The starting design is a nanobody that finds no reliable position on its target, the UPF0159 protein Ta1429 from Thermoplasma acidophilum.

Target sequence: EKVRLIKYSNEREEMQKVLALLMYPFAEDASGIISRIKAMELSEASAILERIRDLRKNRRMKVGRPFEAVNYVFEVTTNYGAFRDLQRHRFLSIVRKPLTVSYGFDVPPIIAKMPDLSEEYAEAMKDAERVYRIIKERYGAWIAQYAVPFAYRYPVVFTTNLAEATYFIELRSTPQAHFDLRDIAIRMYNEIKSVHPSLAGIIKFV

Starting nanobody: QVQLVESGGALVQPGGSLRLSCAASGFTFSNYAMRWYRQAPGKEREWVAGISYEGGSTYYEDSVKGRFTISRDDARNTVYLQMNSLKPEDTAVYYCATEGDYVWGTYEFDSWGQGTQVTVSS

Here is the predicted structure of the unmutated complex.
Amino acid sequence: EKVRLIKYSNEREEMQKVLALLMYPFAEDASGIISRIKAMELSEASAILERIRDLRKNRRMKVGRPFEAVNYVFEVTTNYGAFRDLQRHRFLSIVRKPLTVSYGFDVPPIIAKMPDLSEEYAEAMKDAERVYRIIKERYGAWIAQYAVPFAYRYPVVFTTNLAEATYFIELRSTPQAHFDLRDIAIRMYNEIKSVHPSLAGIIKFV
Amino acid sequence: QVQLVESGGALVQPGGSLRLSCAASGFTFSNYAMRWYRQAPGKEREWVAGISYEGGSTYYEDSVKGRFTISRDDARNTVYLQMNSLKPEDTAVYYCATEGDYVWGTYEFDSWGQGTQVTVSS
């Protein structure tokens, strides 16, 4: 799976955290807010989120710090080129393995259209794989990773929050975004929507 | 202990209808979203439909949208899947699941029932 959502929390609990932080500046004390939030039905909570969504006129307008309270962990398996671009976005933490040949490689679309070039490309990848295995046996995986072409995939685990995820998704889901990152952004959006359908409503510009 | 018991599966002809039920116990049902999954022979379990806590939002996998309706009865701790216009491709064992916390590939209440078999054939 190219994008896996591997950690999230119950939506009711996440909704309650966001609502509490949204309402705090307008309340006399926190206990009154907690009571109000616990009594609030989803329809009322969703109406508040919809109003916030409506105030956002373009993708440069951030959703606000209360949405930083909703955390996710994703695993993304993609080629090194896309990973390098992914690193440019602010995430809470990123953990990766050494590069390896175990996850296969991507063939650029322009090469895939040309059968003879595709075959030559695949042979080059097989040659690199053979060199990688020799170096790994002799010098270990850390050194062997230098033999891995950029086209090879590997999994990366990162943590993020709904505010940062919204920014990333809205920025990278546009037609101007690099194909690989656009695909990742759309898949992240679908994962969030599947588990947090109400909170995902804040992600407007997809 | 969390228990989920699916029922209502049967053999039906293409174009037919079925209503599946999932009785839940061992947790505060109204606080949790509920989902339906299905598993066809030789395939991995796939998501079908979900319903938010309190029933405010529903969502569906594209191939069942417009044909299936998920609903819940919090007083009876039961989630339902109304399946209309059934196709041979809908043949599978159907499972319900709760939408609790999900950590490293495991739901908070890592519990699957036996499922209920739906078979659509002419």
């Amino acid at each position: 799976e190219k994008v896996r959502l591997i950690k999230y929390s119950n939506e009711r609990e996440e909704m309650q955290k966001v609502l509490a932080l949204l309402m705090y500046p307008f309340a006399e004390d926190a206990s009154g807010i907690i009571s109000r939030i616990k009594a609030m039905e989803l329809s009322e909570a969703s109406a508040i989120l919809e109003r916030i969504r409506d105030l956002r006129k373009n993708r440069r307008m951030k959703v606000g710090r209360p949405f930083e309270a909703v955390n996710y962990v994703f695993e993304v398996t993609t080629n090194y080129g896309a990973f390098r671009d992914l690193q440019r976005h602010r995430f809470l933490s990123i953990v990766r393995k050494p590069l390896t040949v175990s996850y296969g490689f991507d063939v650029p679309p322009i090469i895939a259209k040309m059968p003879d070039l595709s075959e030559e490309y695949a042979e080059a990848m097989k040659d690199a794989e053979r060199v990688y295995r020799i170096i790994k046996e002799r010098y270990g995986a850390w050194i062997a990773q230098y033999a891995v072409p950029f086209a090879y995939r590997y999994p990366v685990v990162f943590t993020t929050n709904l505010a940062e995820a919204t920014y990333f998704i809205e920025l990278r889901s546009t037609p101007q975004a690099h194909f690989d990152l656009r695909d990742i952004a759309i898949r992240m959006y679908n994962e969030i929507k599947s588990v947090h359908p109400s909170l995902a409503g804040i992600i407007k510009f997809v | 202990q969390v228990q989920l018991v699916e029922s209502g599966g049967a053999l039906v002809q293409p174009g037919g209808s079925l209503r599946l039920s999932c009785a839940a116990s061992g947790f505060t049902f109204s606080n949790y979203a509920m989902r339906w999954y299905r598993q066809a022979p030789g395939k991995e379990r796939e998501w079908v439909a979900g319903i938010s806590y309190e029933g405010g939002s529903t969502y569906y996998e594209d191939s069942v949208k417009g044909r299936f309706t998920i609903s819940r009865d919090d007083a009876r701790n039961t989630v339902y899947l109304q399946m209309n216009s059934l196709k041979p491709e809908d043949t599978a064992v159907y499972y319900c699941a709760t939408e609790g916390d999900y950590v490293w590939g495991t739901y908070e209440f890592d519990s699957w029932g036996q499922g209920t078999q739906v078979t659509v054939s002419s």

All structures and outcomes are computed predictions, not measurements. Residues are numbered sequentially along each chain, not by an antibody scheme.

## Variant 1

Binder residues N31 in CDR1 and T98 in CDR3 have no defined partners. What does N31D + T98K do?

Result: Predicted binding stays equally poor, and the starting design remains the current lead.

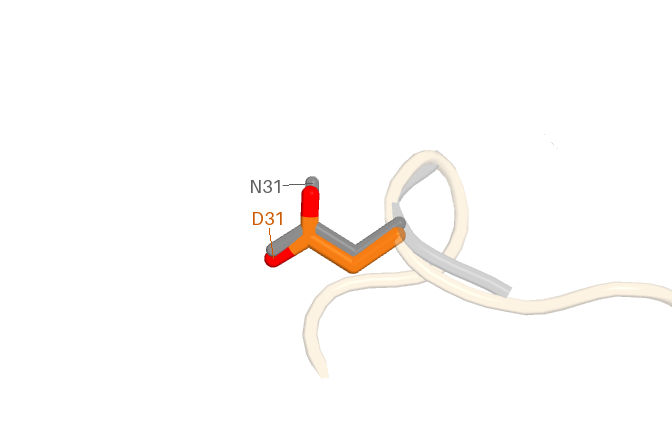
N31D, with the old binder overlaid on the new pose (old side chain gray, new orange; target residues, blue when drawn, are too distant here). Each close-up shows one of several predicted models, with close polar atoms joined by dashes; some don't hold up in repeat predictions, and the text doesn't count them.

## Variant 2

A33 in CDR1 and T106 in CDR3 also lack defined partners. How does A33R + T98K + T106S fare?

Result: Predicted binding is no better, and the nanobody's position is still uncertain.

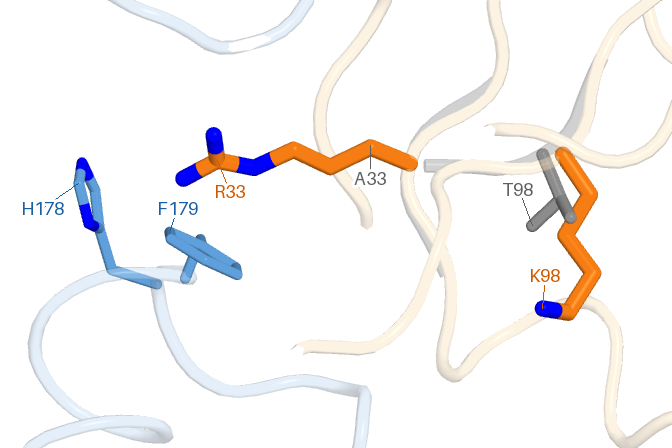
A33R and T98K with target H178 and F179, the old binder overlaid on the new pose.

## Variant 3

What follows from A33K + Y59A, at CDR1 and CDR2 positions without established contacts?

Result: Again nothing improves, and the model gives no dependable pose.

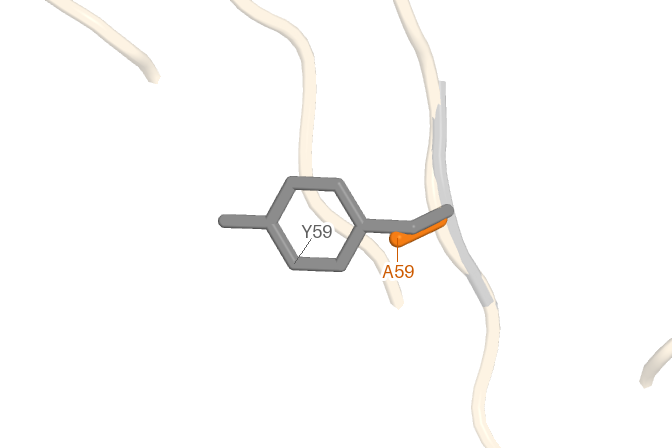
Y59A, with the old binder overlaid on the new pose.

## Variant 4

G50 in CDR2 likewise has no assigned partner. What does G50T + Y59A + T98K do?

Result: The combination is predicted to boost binding greatly and becomes the current lead. Binder T50 hydrogen-bonds to the backbone of target S194 and rests against S194 and P197. Binder A59 meets target K193, while K98 has no stable partner.

Threonine offers a hydroxyl and a methyl group that glycine lacks, plausibly suiting this helix end. The other two changes did not help in earlier combinations but may contribute here.

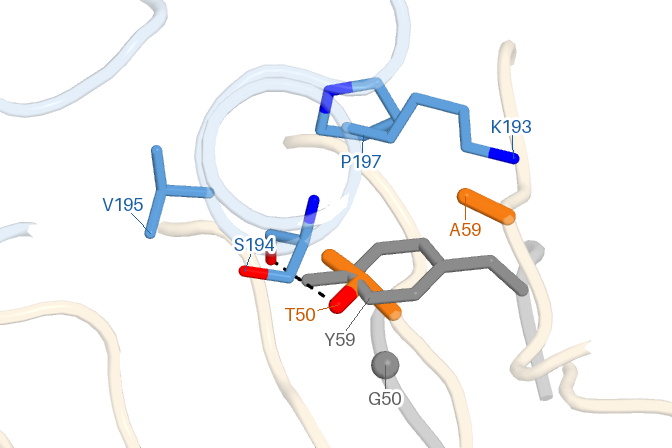
Y59A and G50T with target K193, S194, V195 and P197.

## Variant 5

Binder N31 touches target R12, binder T50 holds target S194 and P197, and A33 and T106 make no lasting contact. How does N31D + A33R + T50A + T106S compare?

Result: The modelled interface improves, and all four changes carry forward. In a shifted pose, binder R33 lies against target V195 and hydrogen-bonds to its backbone, while binder S106 meets target K7. Binder D31 has no steady partner, and A50 only grazes target S194.

Elsewhere, binder R35 and E44 gain contacts, Y53 loses some, and E44 escapes the like charge of target E1. Together the gains may outweigh threonine's lost hydrogen bond.

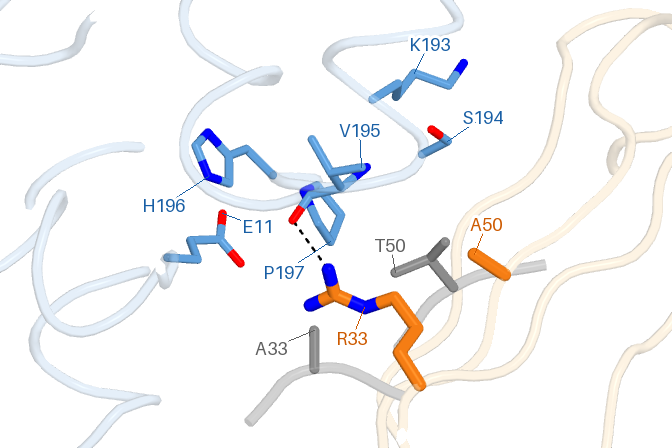
T50A and A33R with target E11, S194, V195 and P197.

## Variant 6

Binder R33 holds target V195, while G56 in CDR2 has no regular partner. What does R33Q + G56S do?

Result: This variant is predicted to bind far more weakly, with no reliable pose. The shorter, neutral glutamine may fail to replace arginine's backbone bond, though G56S could also matter.

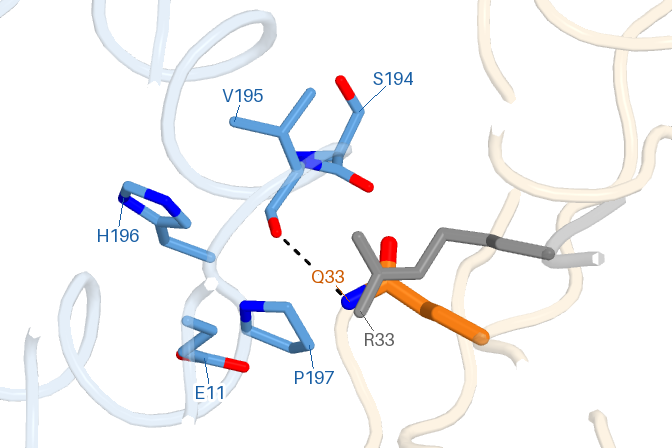
R33Q with target E11, S194, V195 and P197.

## Variant 7

Binder R33 and S106 touch target V195 and K7, respectively. What happens with R33Q + S106T?

Result: The modelled interface deteriorates sharply, and the pose becomes uncertain. A second setback casts suspicion on R33Q, although neither variant isolates it.

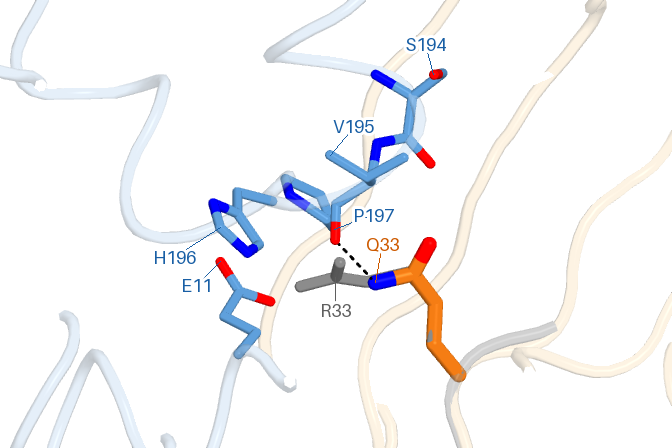
R33Q with target E11, V195 and P197, the old binder overlaid on the new pose.

## Variant 8

Binder A59 now rests on target P197, and W104 in CDR3 has no stable contact. How does A59S + W104K fare?

Result: The pair is predicted to diminish binding greatly, leaving no dependable pose. Polar serine may suit the proline ring less than alanine does, but its effect cannot be separated from that of W104K.

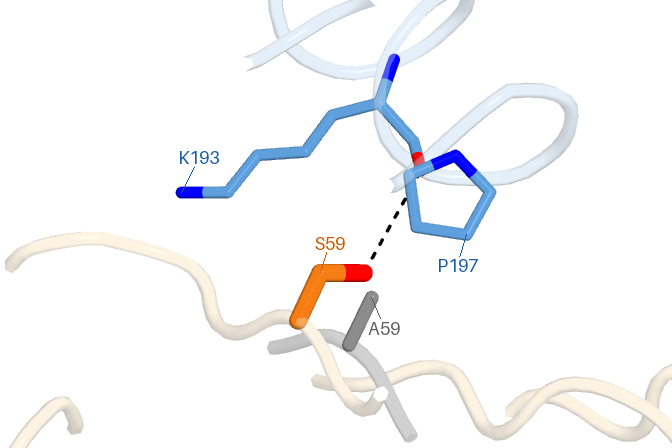
A59S with target K193 and P197.

## Variant 9

F109 in CDR3 lies against target R4 and I6. What does F109I do alone?

Result: The nanobody is predicted to bind much more weakly and loses its defined position. A flat aromatic ring probably covers this patch better than a smaller, branched side chain.

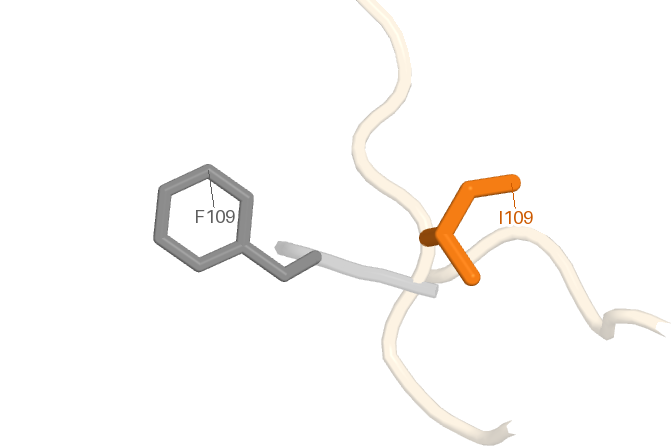
F109I, with the old binder overlaid on the new pose.

## Variant 10

Binder R33 holds target V195, A50 skims target S194, and F109 covers target R4 and I6. What follows from R33K + A50T + F109W?

Result: This variant is predicted to bind far more tightly and becomes the current lead. Binder K33 forms a salt bridge with target E11 and touches P197. Binder T50 restores the backbone bond to target S194, and W109 rests on target R4.

Binder E54 and S57 gain contacts, while R35 and E44 lose some. Charge pairing, the restored bond and a retained aromatic ring plausibly work together.

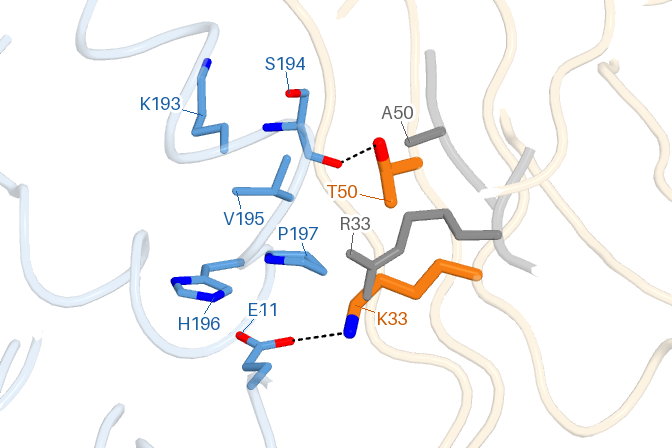
R33K and A50T with target E11, S194, V195 and P197.

## Variant 11

Binder T50 bonds to target S194, W109 meets target R4, and W104 has no steady partner. How does T50A + W104Y + W109F compare?

Result: The modelled interface deteriorates. Binder A50 touches target S194 without the hydrogen bond, Y104 and F109 hold no lasting contact, and binder E54 leaves target L42. Losing the hydroxyl and the larger ring may both contribute.

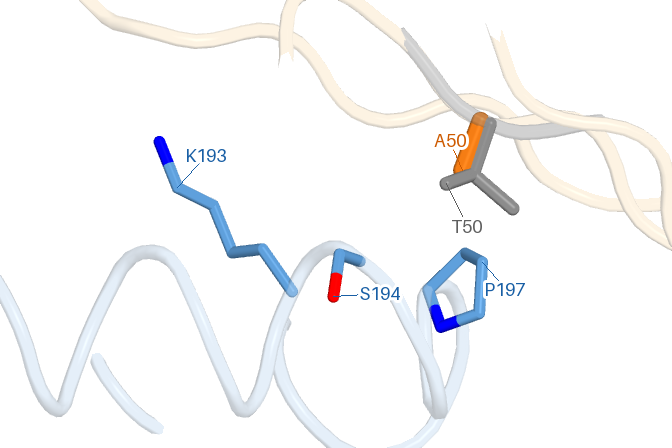
T50A with target K193, S194 and P197.

## Variant 12

Binder W104 makes no persistent target contact. What does W104K do alone?

Result: Predicted binding is probably weaker, so the current lead stays. K104 also lacks a partner, and binder E54 loses target L42. The contacts offer no clear explanation.

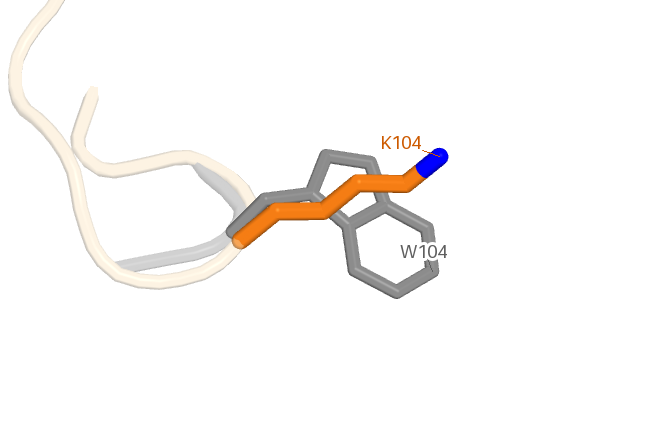
Close-up of W104K.

## Variant 13

Like W104, S30 in CDR1 has no stable partner. What happens with S30D + W104K?

Result: Predicted binding is about the same, and neither change is kept. Neither new residue engages the target steadily. Binder R35, E54 and E99 lose contacts, and E44 approaches target E1, so the contacts do not explain the even outcome.

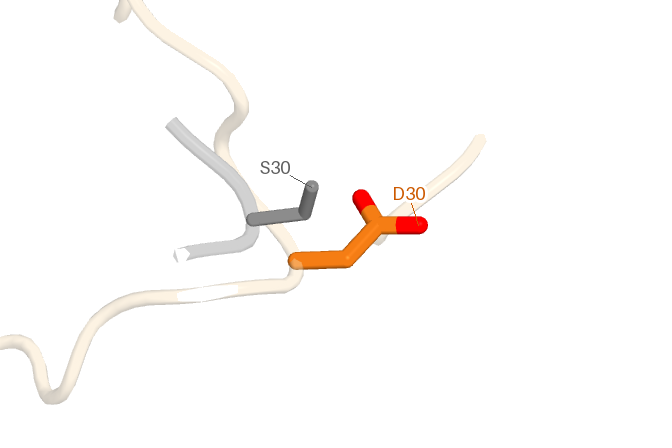
Close-up of S30D.

## Variant 14

S57 in CDR2 hydrogen-bonds to target S46 and S198. What does S57H do?

Result: The modelled interface holds roughly level, and the current lead stays. Binder H57 keeps the bond to target S46 and lies against L42, S43 and S46. This added packing may offset the lost bond to target S198.

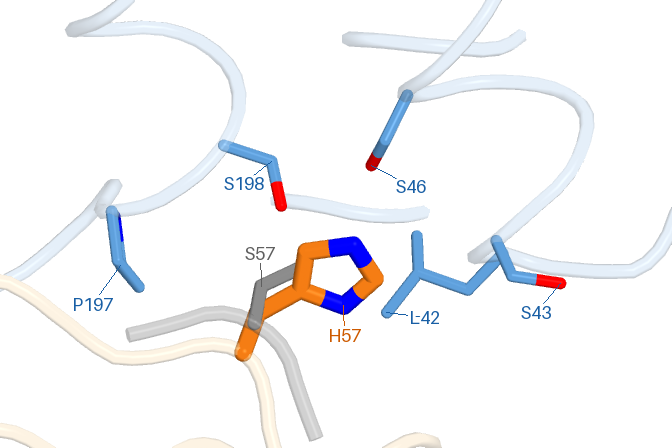
S57H with target L42, S43, S46, P197 and S198.

## What the target favors

The best design is variant 10, predicted to bind far more tightly than the start. It carries N31D + A33K + G50T + Y59A + T98K + T106S + F109W.

Final sequence: QVQLVESGGALVQPGGSLRLSCAASGFTFSDYKMRWYRQAPGKEREWVATISYEGGSTAYEDSVKGRFTISRDDARNTVYLQMNSLKPEDTAVYYCAKEGDYVWGSYEWDSWGQGTQVTVSS

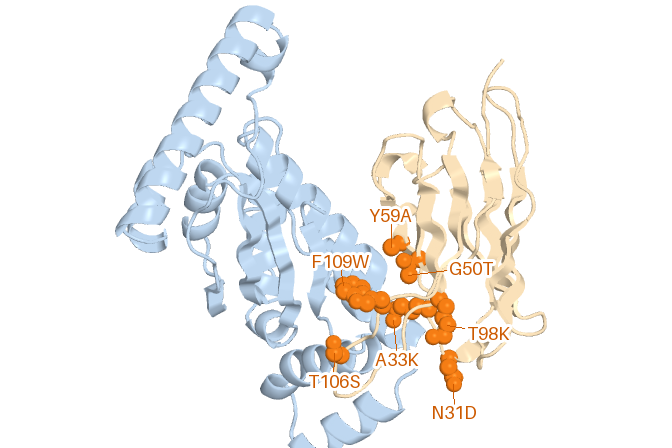
The final complex, with the target pale blue, the binder pale orange and side chains that differ from the start as orange spheres.

The predictions favor a binder that grips the target's helix end and loop from K193 to P197. That suggests threonine at binder position 50 for the backbone bond, a small alanine at 59, and a positive side chain at 33, where lysine pairs with target E11. These preferences are inferred from combined changes. Position 109 favors an aromatic ring against target R4, while 57 accepts serine or histidine.

Unchanged binder residues complete the modelled interface. E44, E54 and D62 form salt bridges with target R187, R12 and K193, respectively. Binder R35 and W47 lie against the helix around target S194, and binder Y53, E99, Y102 and Y107 engage the target loop from Y8 to N10.

The predictions argue against isoleucine at binder position 109 and, less directly, glutamine at 33 and serine at 59. Replacing W104 brings no predicted gain, even though it has no steady target contact.